# Redesigning a minibinder for 4-carboxymuconolactone decarboxylase

The target, an actinomycete 4-carboxymuconolactone decarboxylase: MSDRPQDPRHRRGLELMNEIDPADGQRKLDDFAGIAPDLGRFLIEFVFADIYSRSVLSLRERQFVRLSALAAMGIGDAPMRANINSALNVGLAASDIAETFIQCLPYAGFPRVINAMEQLKAIVEERSGQG

The starting binder, 92 residues long: MSEESLRRIREALEALAEAAKKGEPIKFTPEIRYGALFLKHKGIRFVAFISADDPNLFALFVYDEKGNSIASYKGLTIDEAVERIDKIAAEQ

Structure prediction before any mutation:
Amino acid sequence: MSDRPQDPRHRRGLELMNEIDPADGQRKLDDFAGIAPDLGRFLIEFVFADIYSRSVLSLRERQFVRLSALAAMGIGDAPMRANINSALNVGLAASDIAETFIQCLPYAGFPRVINAMEQLKAIVEERSGQG
Amino acid sequence: MSEESLRRIREALEALAEAAKKGEPIKFTPEIRYGALFLKHKGIRFVAFISADDPNLFALFVYDEKGNSIASYKGLTIDEAVERIDKIAAEQ
């Protein structure tokens, strides 16, 4: 298959994915490897190497955008938790994430914001109670 | 980890480094996908690949069984990467 691991763009995508999205990214790569490996490559190269490497927004700012979009879409609980973990790993405080979800209220409404907020609570409790 | 497991890990990292130096793609195996070594040991996942910043050095990312980041390293030689994997594996 036309996989190019020696390509600096590809390697940069791997680094960014593992820094930003370790749980979700790894799971997707594992799932796609035998069925749709190009989808995994698009994730590495397009999503991470091409988009997350752009300089206009910082990684921190990009987390605000991603979390807002996912909350507004009403993404499922497990993917929402994976993305919250990713944001915490890149240095967002739990209060930053909570404010992001509050900002979504005028556009996404209470049910989707409450669900997202519940996932944040669960992650915060897991991290503080379990170390 | 056993010496046999560490030898196989080193060989995989050497294969990744050689492919990168030759500018050649590397085929998917159960352990090597997307140009990275994926290793699972007692629920701990290790991902190692040639660093984007220096083609002679490795990045290593380590996750627990829930997928939370345990550790990350950049700029590792093969020897250092193997040592880190072994040490973390022994702590679990």
């Amino acid at each position: 298959m036309s996989d190019r691991p020696q390509d600096p763009r590809h390697r940069r995508g791997l680094e960014l994915m593992n820094e930003i999205d370790p749980a979700d990214g790894q799971r997707k790569l594992d799932d796609f490897a035998g069925i749709a490996p190009d989808l995994g490559r698009f994730l590495i190269e397009f999503v991470f190497a091409d988009i997350y490497s752009r300089s206009v927004l910082s990684l921190r700012e990009r987390q605000f955008v991603r979390l807002s979009a996912l909350a507004a879409m009403g993404i499922g609980d497990a993917p929402m938790r994976a993305n919250i973990n990713s944001a915490l790993n890149v240095g967002l405080a739990a209060s930053d994430i909570a404010e992001t979800f509050i900002q979504c209220l005028p556009y996404a409404g209470f049910p989707r914001v409450i669900n997202a907020m519940e996932q944040l609570k669960a992650i915060v409790e897991e991290r503080s109670g379990q170390g | 980890m056993s010496e046999e497991s560490l030898r196989r890990i080193r060989e995989a990292l050497e294969a990744l480094a050689e492919a990168a130096k030759k500018g050649e793609p590397i085929k998917f195996t159960p352990e090597i996908r997307y140009g990275a070594l994926f290793l699972k040991h007692k629920g701990i996942r290790f991902v190692a690949f040639i660093s984007a910043d220096d083609p002679n050095l490795f990045a290593l990312f380590v996750y627990d069984e829930k997928g939370n980041s345990i550790a990350s390293y950049k700029g590792l030689t093969i020897d250092e990467a193997v040592e880190r994997i072994d040490k973390i594996a022994a702590e679990q």

The site spans the target's N-terminal tail and the helices that follow it. It mixes charged residues (Arg11, Glu15, Glu19, Asp30) with greasier surface (Leu14, Leu29, Pro37, Ile44), and the binder meets it mainly with strands and loops.

All structures here are models, and all binding outcomes are predictions drawn from them. Each step changes the binder and compares it with the reference, the best design so far.

## Arg33 to Glu, Phe49 to Leu

The binder's Arg33, in a loop, forms a salt bridge with the target's Asp30. Phe49, on strand 2, rests on the target's Leu14 and Glu15.

The prediction is a large regression, with no reliable pose. Glutamate may repel the target's aspartate, and leucine offers less surface than a ring.

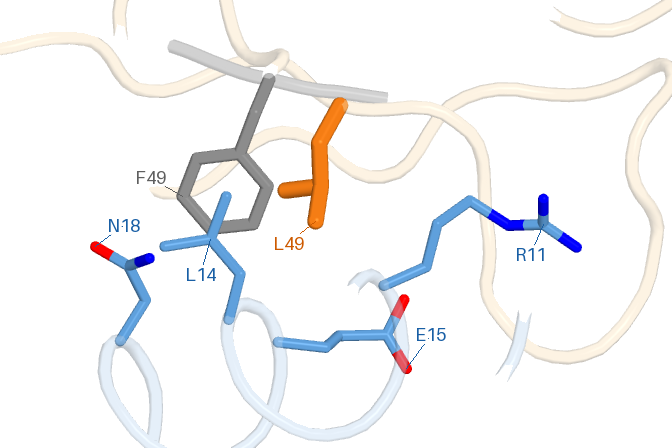
Phe49 to Leu near target Arg11, Leu14, Glu15 and Asn18, with the old side chain gray, the new one orange and target residues blue. The close-ups each come from a single predicted structure, whose polar contacts are dashed; the text goes by what most predictions agree on, which may be fewer bonds.

## Ala20 to Thr, Tyr34 to Arg

Ala20, in helix 1, grazes the target's Gln6. The loop residue Tyr34 lies against the target's Leu29, Pro37, Gly40 and Ile44, and hydrogen-bonds to the Pro37 backbone.

After these changes, the binder is expected to bind more loosely. No convincing complex emerges, perhaps because a charge suits that mostly nonpolar patch poorly.

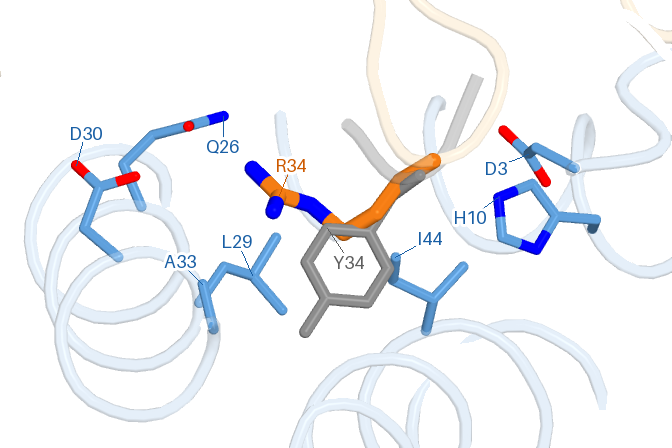
Tyr34 to Arg near target His10, Leu29 and Ile44.

## Gly23 to Leu, Arg33 to Pro, Tyr34 to Leu, Phe61 to Tyr

Gly23, in a loop, bonds through its backbone to the target's Gln6, and Phe61, on strand 3, covers the target's Asn18 and Glu19. Arg33 and Tyr34 sit as before.

With all four introduced, the predicted verdict is severe impairment. The model finds no dependable pose, and the blame could lie with any of them.

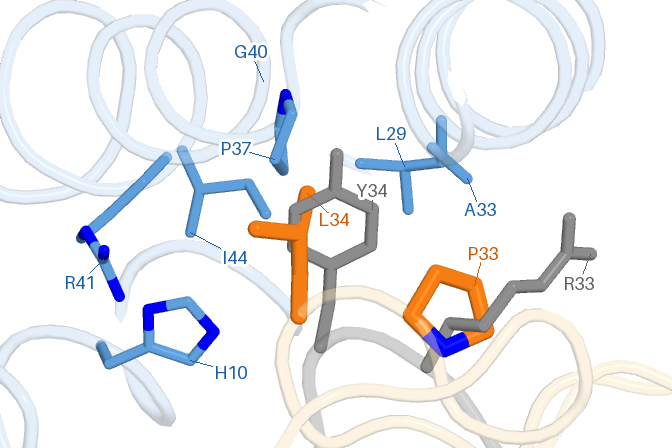
Tyr34 to Leu and Arg33 to Pro near target Leu29, Pro37 and Ile44.

## Leu39 to Glu, Ser72 to Lys

Neither Leu39, on strand 1, nor Ser72, on strand 4, holds a steady contact with the target.

This variant is a stronger predicted binder and becomes the reference. Lys72 forms a salt bridge with the target's Glu19, while Glu39 stays clear. A positive charge facing acidic surface is the likelier cause, though neither change is tested alone.

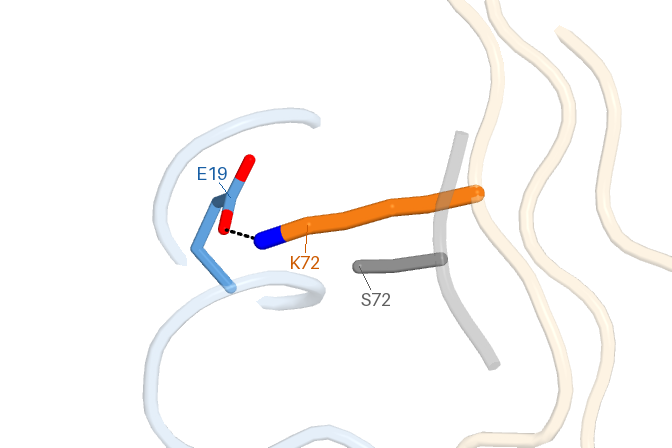
Ser72 to Lys beside target Glu19.

## Glu24 to Gly, Ile26 to Met, Phe49 to His, Lys74 to Gly

In the loop beside the target's tail, Glu24 skims Pro5 and Gln6, while Ile26 holds Asp3 and Pro5. Phe49 and strand 4's Lys74 both meet the target's Glu15, the lysine through a salt bridge.

The computed result is a steep regression, without a trustworthy pose. Losing that bridge and making position 49 more polar could both contribute.

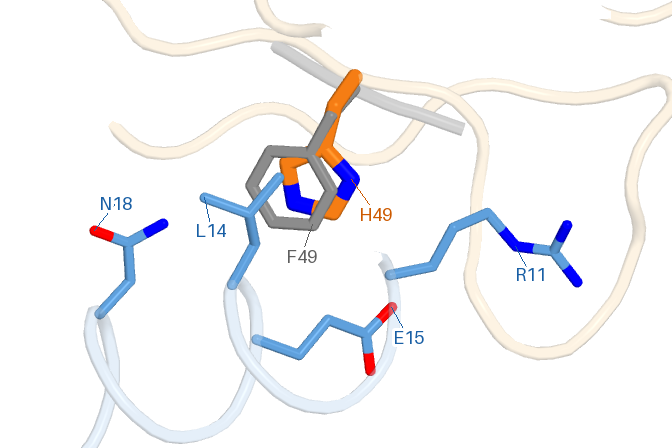
Phe49 to His near target Leu14 and Glu15.

## Lys27 to Leu, Tyr34 to Glu, Phe38 to Leu, Lys74 to Asn

Lys27, in a loop, brushes the target's first two residues, and Phe38, on strand 1, brushes its Gln26 and Leu29. Tyr34 fills its patch, and Lys74 pairs with the target's Glu15.

The changed binder is expected to bind far more loosely, and no clear pose appears. Plausibly, the patch resists a carboxylate and the lysine's charge is missed.

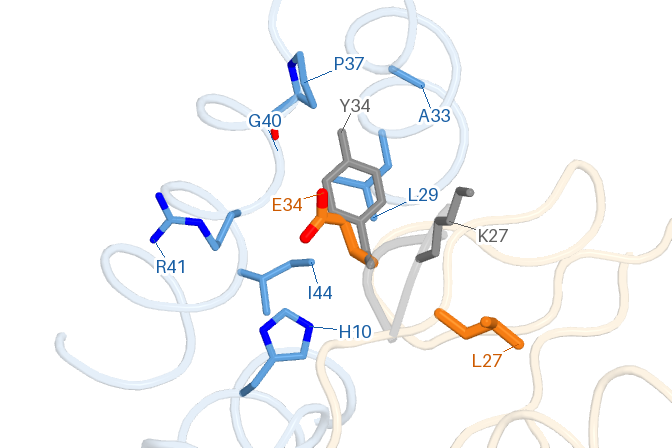
Tyr34 to Glu and Lys27 to Leu, with target Leu29, Pro37 and Ile44.

## Ala19 to Met, Pro25 to Leu

Ala19, in helix 1, and Pro25, in the next loop, touch the target's tail only lightly.

If both go in, binding is predicted to suffer. Leu25 reaches the target's Leu14, but the pose shifts and the binder's Gly23 and Ile26 lose their hydrogen bonds to the tail. The original residues may help keep the loop aligned.

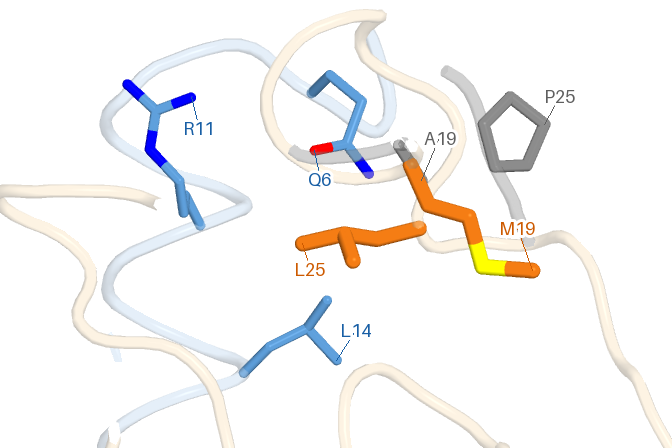
Pro25 to Leu and Ala19 to Met near target Gln6, Arg11 and Leu14, with the old binder overlaid on the new pose.

## Ser5 to Ala, Ala59 to Ser, Tyr63 to Thr, Ser69 to His

Tyr63, on strand 3, hydrogen-bonds to the target's Asn18 and leans on its Pro22 and Gln26. Ser5 (helix 1), Ala59 (strand 3) and Ser69 (a loop) make no lasting contact.

Set against the reference, this is a much stronger predicted binder, and all four changes carry forward. Thr63 keeps only the target's Pro22, while His69 bonds to its Asn18 backbone and nestles against Glu19 and Pro22. The smaller threonine may make room for histidine, but their effects are not separated.

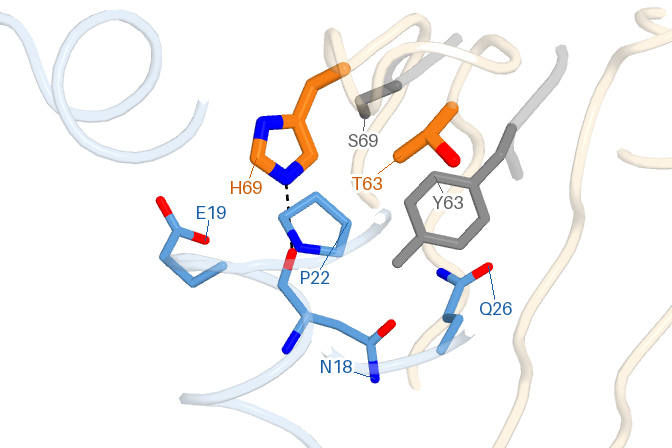
Tyr63 to Thr and Ser69 to His around target Asn18, Glu19, Pro22 and Gln26.

## Val47 to Thr, Ile50 to Trp

On strand 2, Val47 touches the target's Gln26 and Ile50 its Arg11.

The model predicts a large regression. Thr47 gains a hydrogen bond to that glutamine and Trp50 meets the target's Pro5 and Gln6, but the binder's Ala20 and Ile26 lose packing there. The bulky ring may crowd them off the tail.

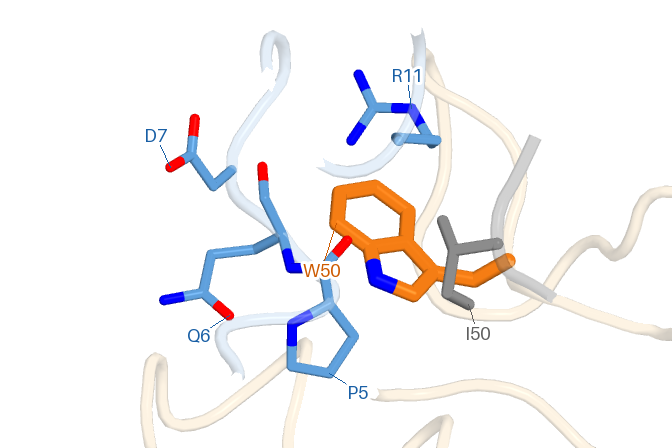
Ile50 to Trp near target Pro5, Gln6 and Arg11.

## Gly23 to Ser, Lys27 to Ile

Gly23 makes its backbone bond to the target's Gln6, and Lys27 just reaches the tail's tip.

Afterward, binding is predicted to be looser. Ser23 lacks the bond, and Ile27 has no steady contact. The loop may need a backbone shape that glycine adopts most easily.

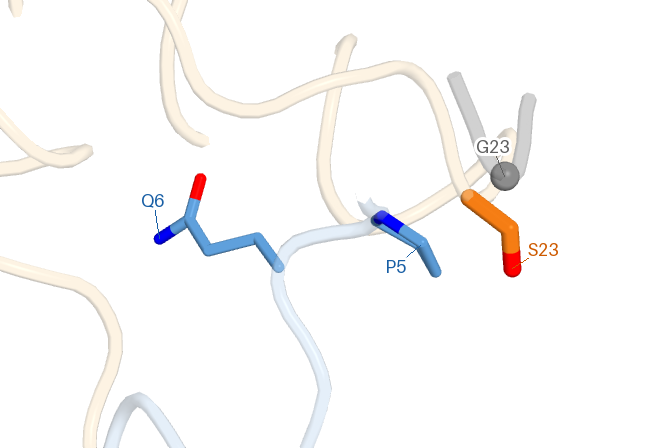
Gly23 to Ser beside target Pro5 and Gln6.

## Phe38 to Ser, Val62 to Ala

Phe38 now rests on the target's Gln26. Val62, on strand 3, has no stable target contact.

With these introduced, the computed verdict is improvement, and this design becomes the reference. Ser38 hardly reaches the target's Gln26, but the binder's Arg45 now packs there and bridges to the target's Asp30. Removing the ring may give the arginine room, though Ala62 could also matter.

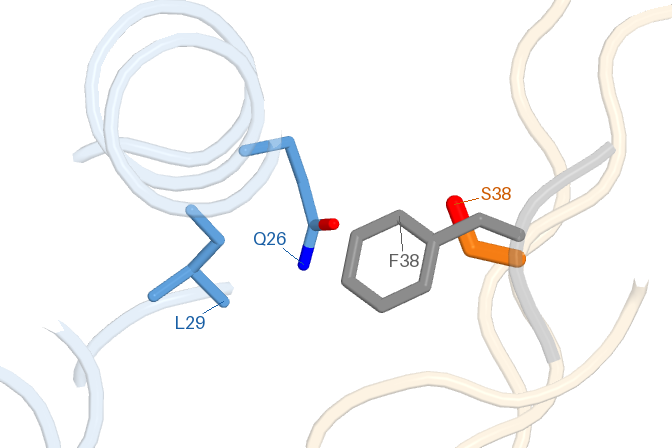
Phe38 to Ser near target Gln26 and Leu29.

## Asp53 to Ser, Phe61 to Thr

Asp53, in a loop, grazes the target's Arg11. Phe61 spreads across the target's Glu15, Asn18 and Glu19.

The variant is a weaker predicted binder. Ser53 makes no steady contact, and Thr61 offers just a hydrogen bond to the target's Asn18, probably a poor trade for broad packing.

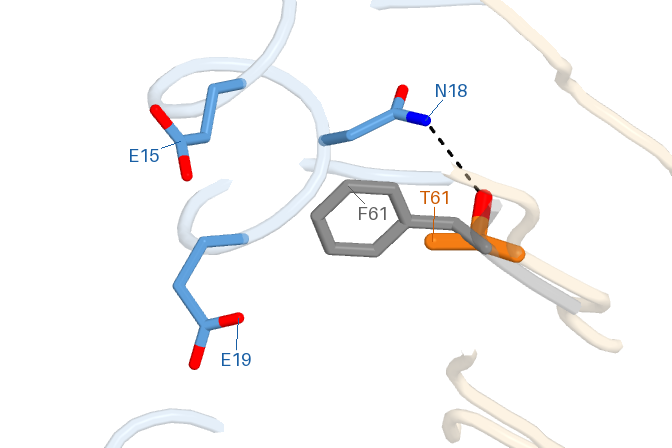
Phe61 to Thr over target Glu15, Asn18 and Glu19.

## Ser59 to Phe, His69 to Asn

Ser59 skims the target's Glu15, while His69 grips its Asn18, Glu19 and Pro22.

The prediction is a regression. Phe59 gains packing on the target's Glu15, but Asn69 only brushes histidine's partners, and backbone bonds to the tail disappear. Asparagine may be too short here.

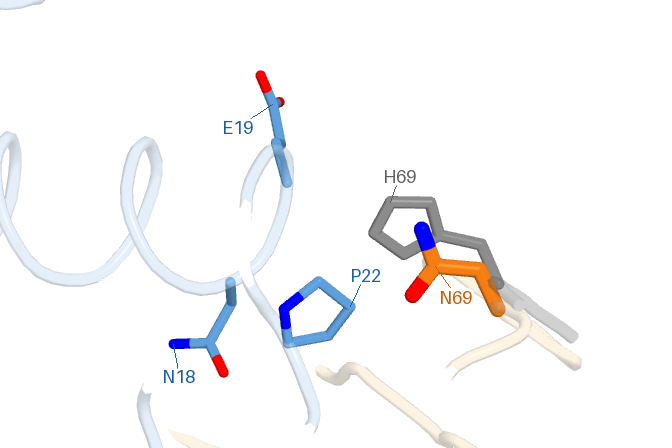
His69 to Asn near target Asn18, Glu19 and Pro22.

## Arg33 to Ala, Phe49 to Asn

Arg33 still pairs with the target's Asp30, and Phe49 covers its Leu14 and Glu15.

After this pair, the binder is expected to bind much more loosely. Ala33 scarcely reaches the aspartate. Asn49 keeps the target's Leu14 and bonds to its Asn18, but leaves Glu15. Both smaller side chains probably cover too little surface.

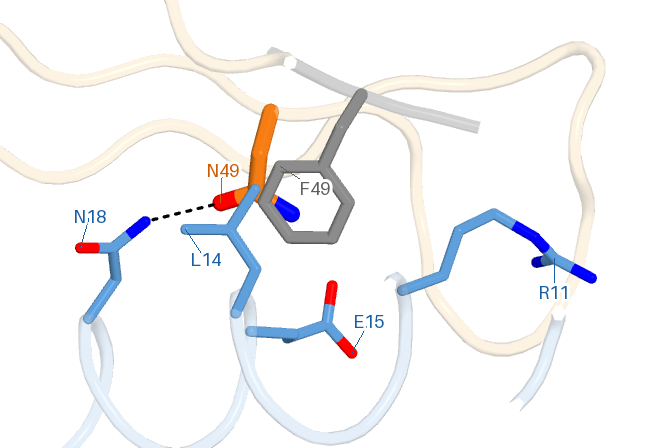
Phe49 to Asn near target Leu14, Glu15 and Asn18.

## Arg33 to Leu, Ala52 to Gly

Arg33 holds its salt bridge, and Ala52, in a loop, sits against the target's Arg11.

With both in place, predicted binding is about unchanged, so the reference stays. Leu33 packs against the target's Leu29 and Asp30. Gly52 barely meets the target's Arg11, which now pairs with the binder's Asp53. These gains may offset the lost bridge, which appears replaceable.

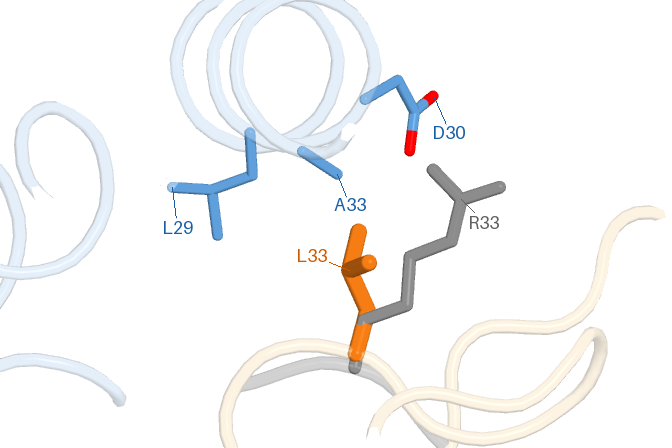
Arg33 to Leu near target Leu29, Asp30 and Ala33.

## Leu16 to Tyr, Ile26 to Val, Phe49 to Asn, Glu65 to Tyr

Leu16, in helix 1, grazes the target's Pro5, and Glu65, in a loop, its Ala23. Ile26 holds the tail, and Phe49 covers the target's Leu14 and Glu15.

This variant is predicted to be a far weaker binder, with no credible pose. Asn49 is again a suspect, but again has company.

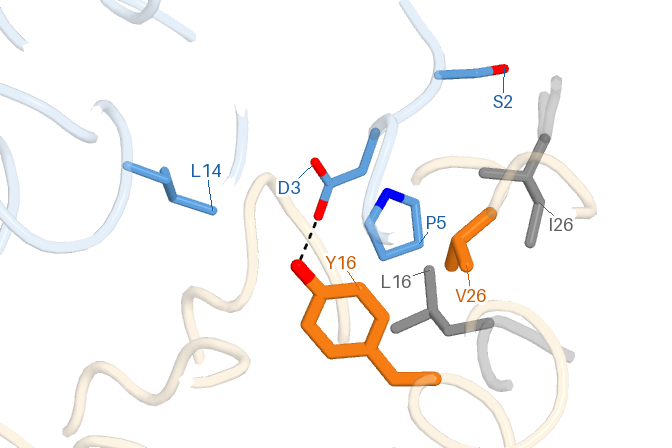
Ile26 to Val and Leu16 to Tyr near target Asp3, Pro5 and Leu14.

## Phe28 to Pro, Tyr34 to Phe, Pro55 to Asp, His69 to Tyr

Among these loop residues, Phe28 shares a backbone bond with the target's Met1, and Pro55 brushes its Arg11. Tyr34 and His69 each bond to target backbone, at Pro37 and Asn18 respectively.

The computed outcome is a regression. Asp55 gains a salt bridge to the target's Arg11 and Tyr69 keeps histidine's contacts, but Pro28 loses the Met1 bond and Phe34 the Pro37 bond. Those losses may outweigh the gain.

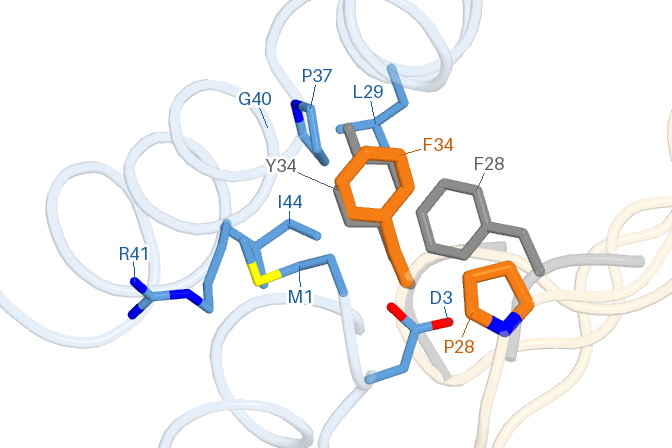
Tyr34 to Phe and Phe28 to Pro, with target Met1, Leu29 and Pro37.

## Tyr34 to Ala, Ile50 to Pro

Tyr34 spans the target's patch from Leu29 to Ile44. Ile50 touches the target's Pro5 and Arg11.

Following these changes, looser binding is expected. Ala34 retains only the target's Leu29 and a backbone bond to His10, and Pro50 keeps Arg11 but gives up Pro5. Lost packing is the likely cost.

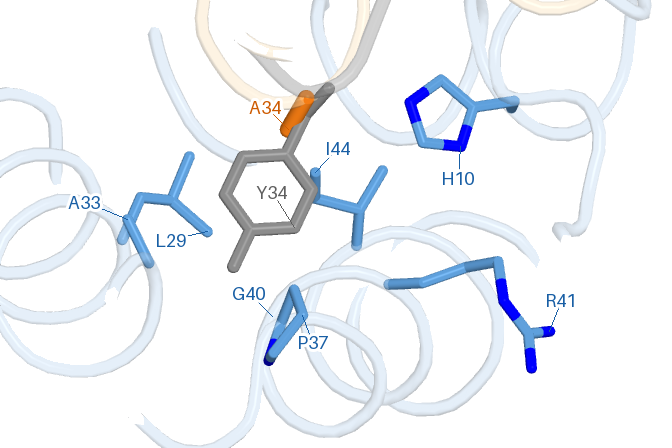
Tyr34 to Ala near target His10, Leu29, Pro37 and Ile44.

## Tyr34 to Asn, Phe49 to Tyr

Tyr34 occupies its patch, and Phe49 lies on the target's Leu14 and Glu15.

If both are introduced, the predicted verdict is impairment. Tyr49 preserves those contacts, while Asn34 misses the target's Pro37, Gly40 and Arg41. That points toward position 34, without isolating it.

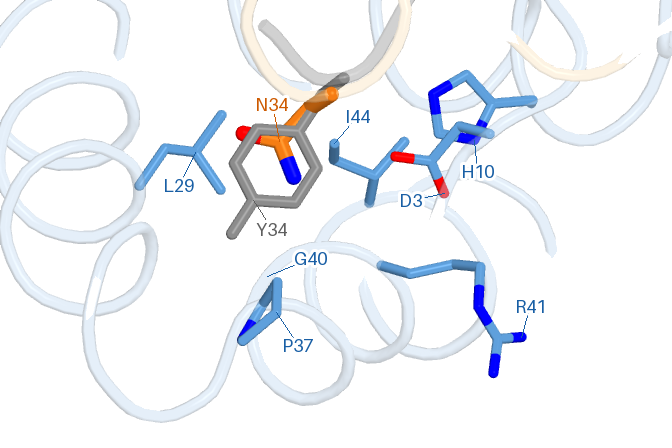
Tyr34 to Asn near target Leu29, Pro37, Gly40 and Ile44.

## The final design

The best design, predicted to bind far better than the start, carries Ser5 to Ala, Phe38 to Ser, Leu39 to Glu, Ala59 to Ser, Val62 to Ala, Tyr63 to Thr, Ser69 to His and Ser72 to Lys.

Its sequence: MSEEALRRIREALEALAEAAKKGEPIKFTPEIRYGALSEKHKGIRFVAFISADDPNLFSLFATDEKGNHIAKYKGLTIDEAVERIDKIAAEQ

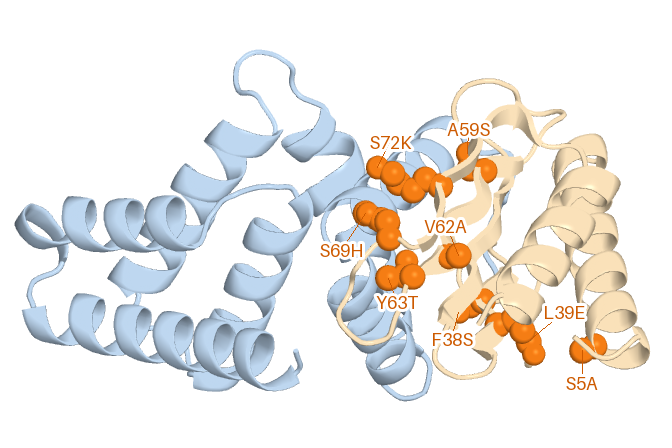
The final complex, with the target pale blue, the binder pale orange and changed side chains as orange spheres.

## What this target wants

The predictions favor tyrosine at binder position 34, its ring on the target's Leu29, Pro37 and Ile44 patch and its hydroxyl reaching backbone. They favor phenylalanine at 49 and 61, across the target's Leu14 to Glu19 stretch. Every variant replacing one of these three fares worse, though always with other changes alongside.

Charge matching is favored too: Lys72 and Lys74 face the target's Glu19 and Glu15, and Arg45 faces its Asp30. Position 33 accepts arginine or, in one combination, leucine. The best model pairs His69 with a small Thr63 near the target's Pro22, and has a small residue at 38.

Along the target's tail, the predictions favor keeping the binder's Gly23, Pro25, Ile26 and Phe28. They argue against bulk at 50, charge at 34, and trading broad ring packing for an isolated hydrogen bond.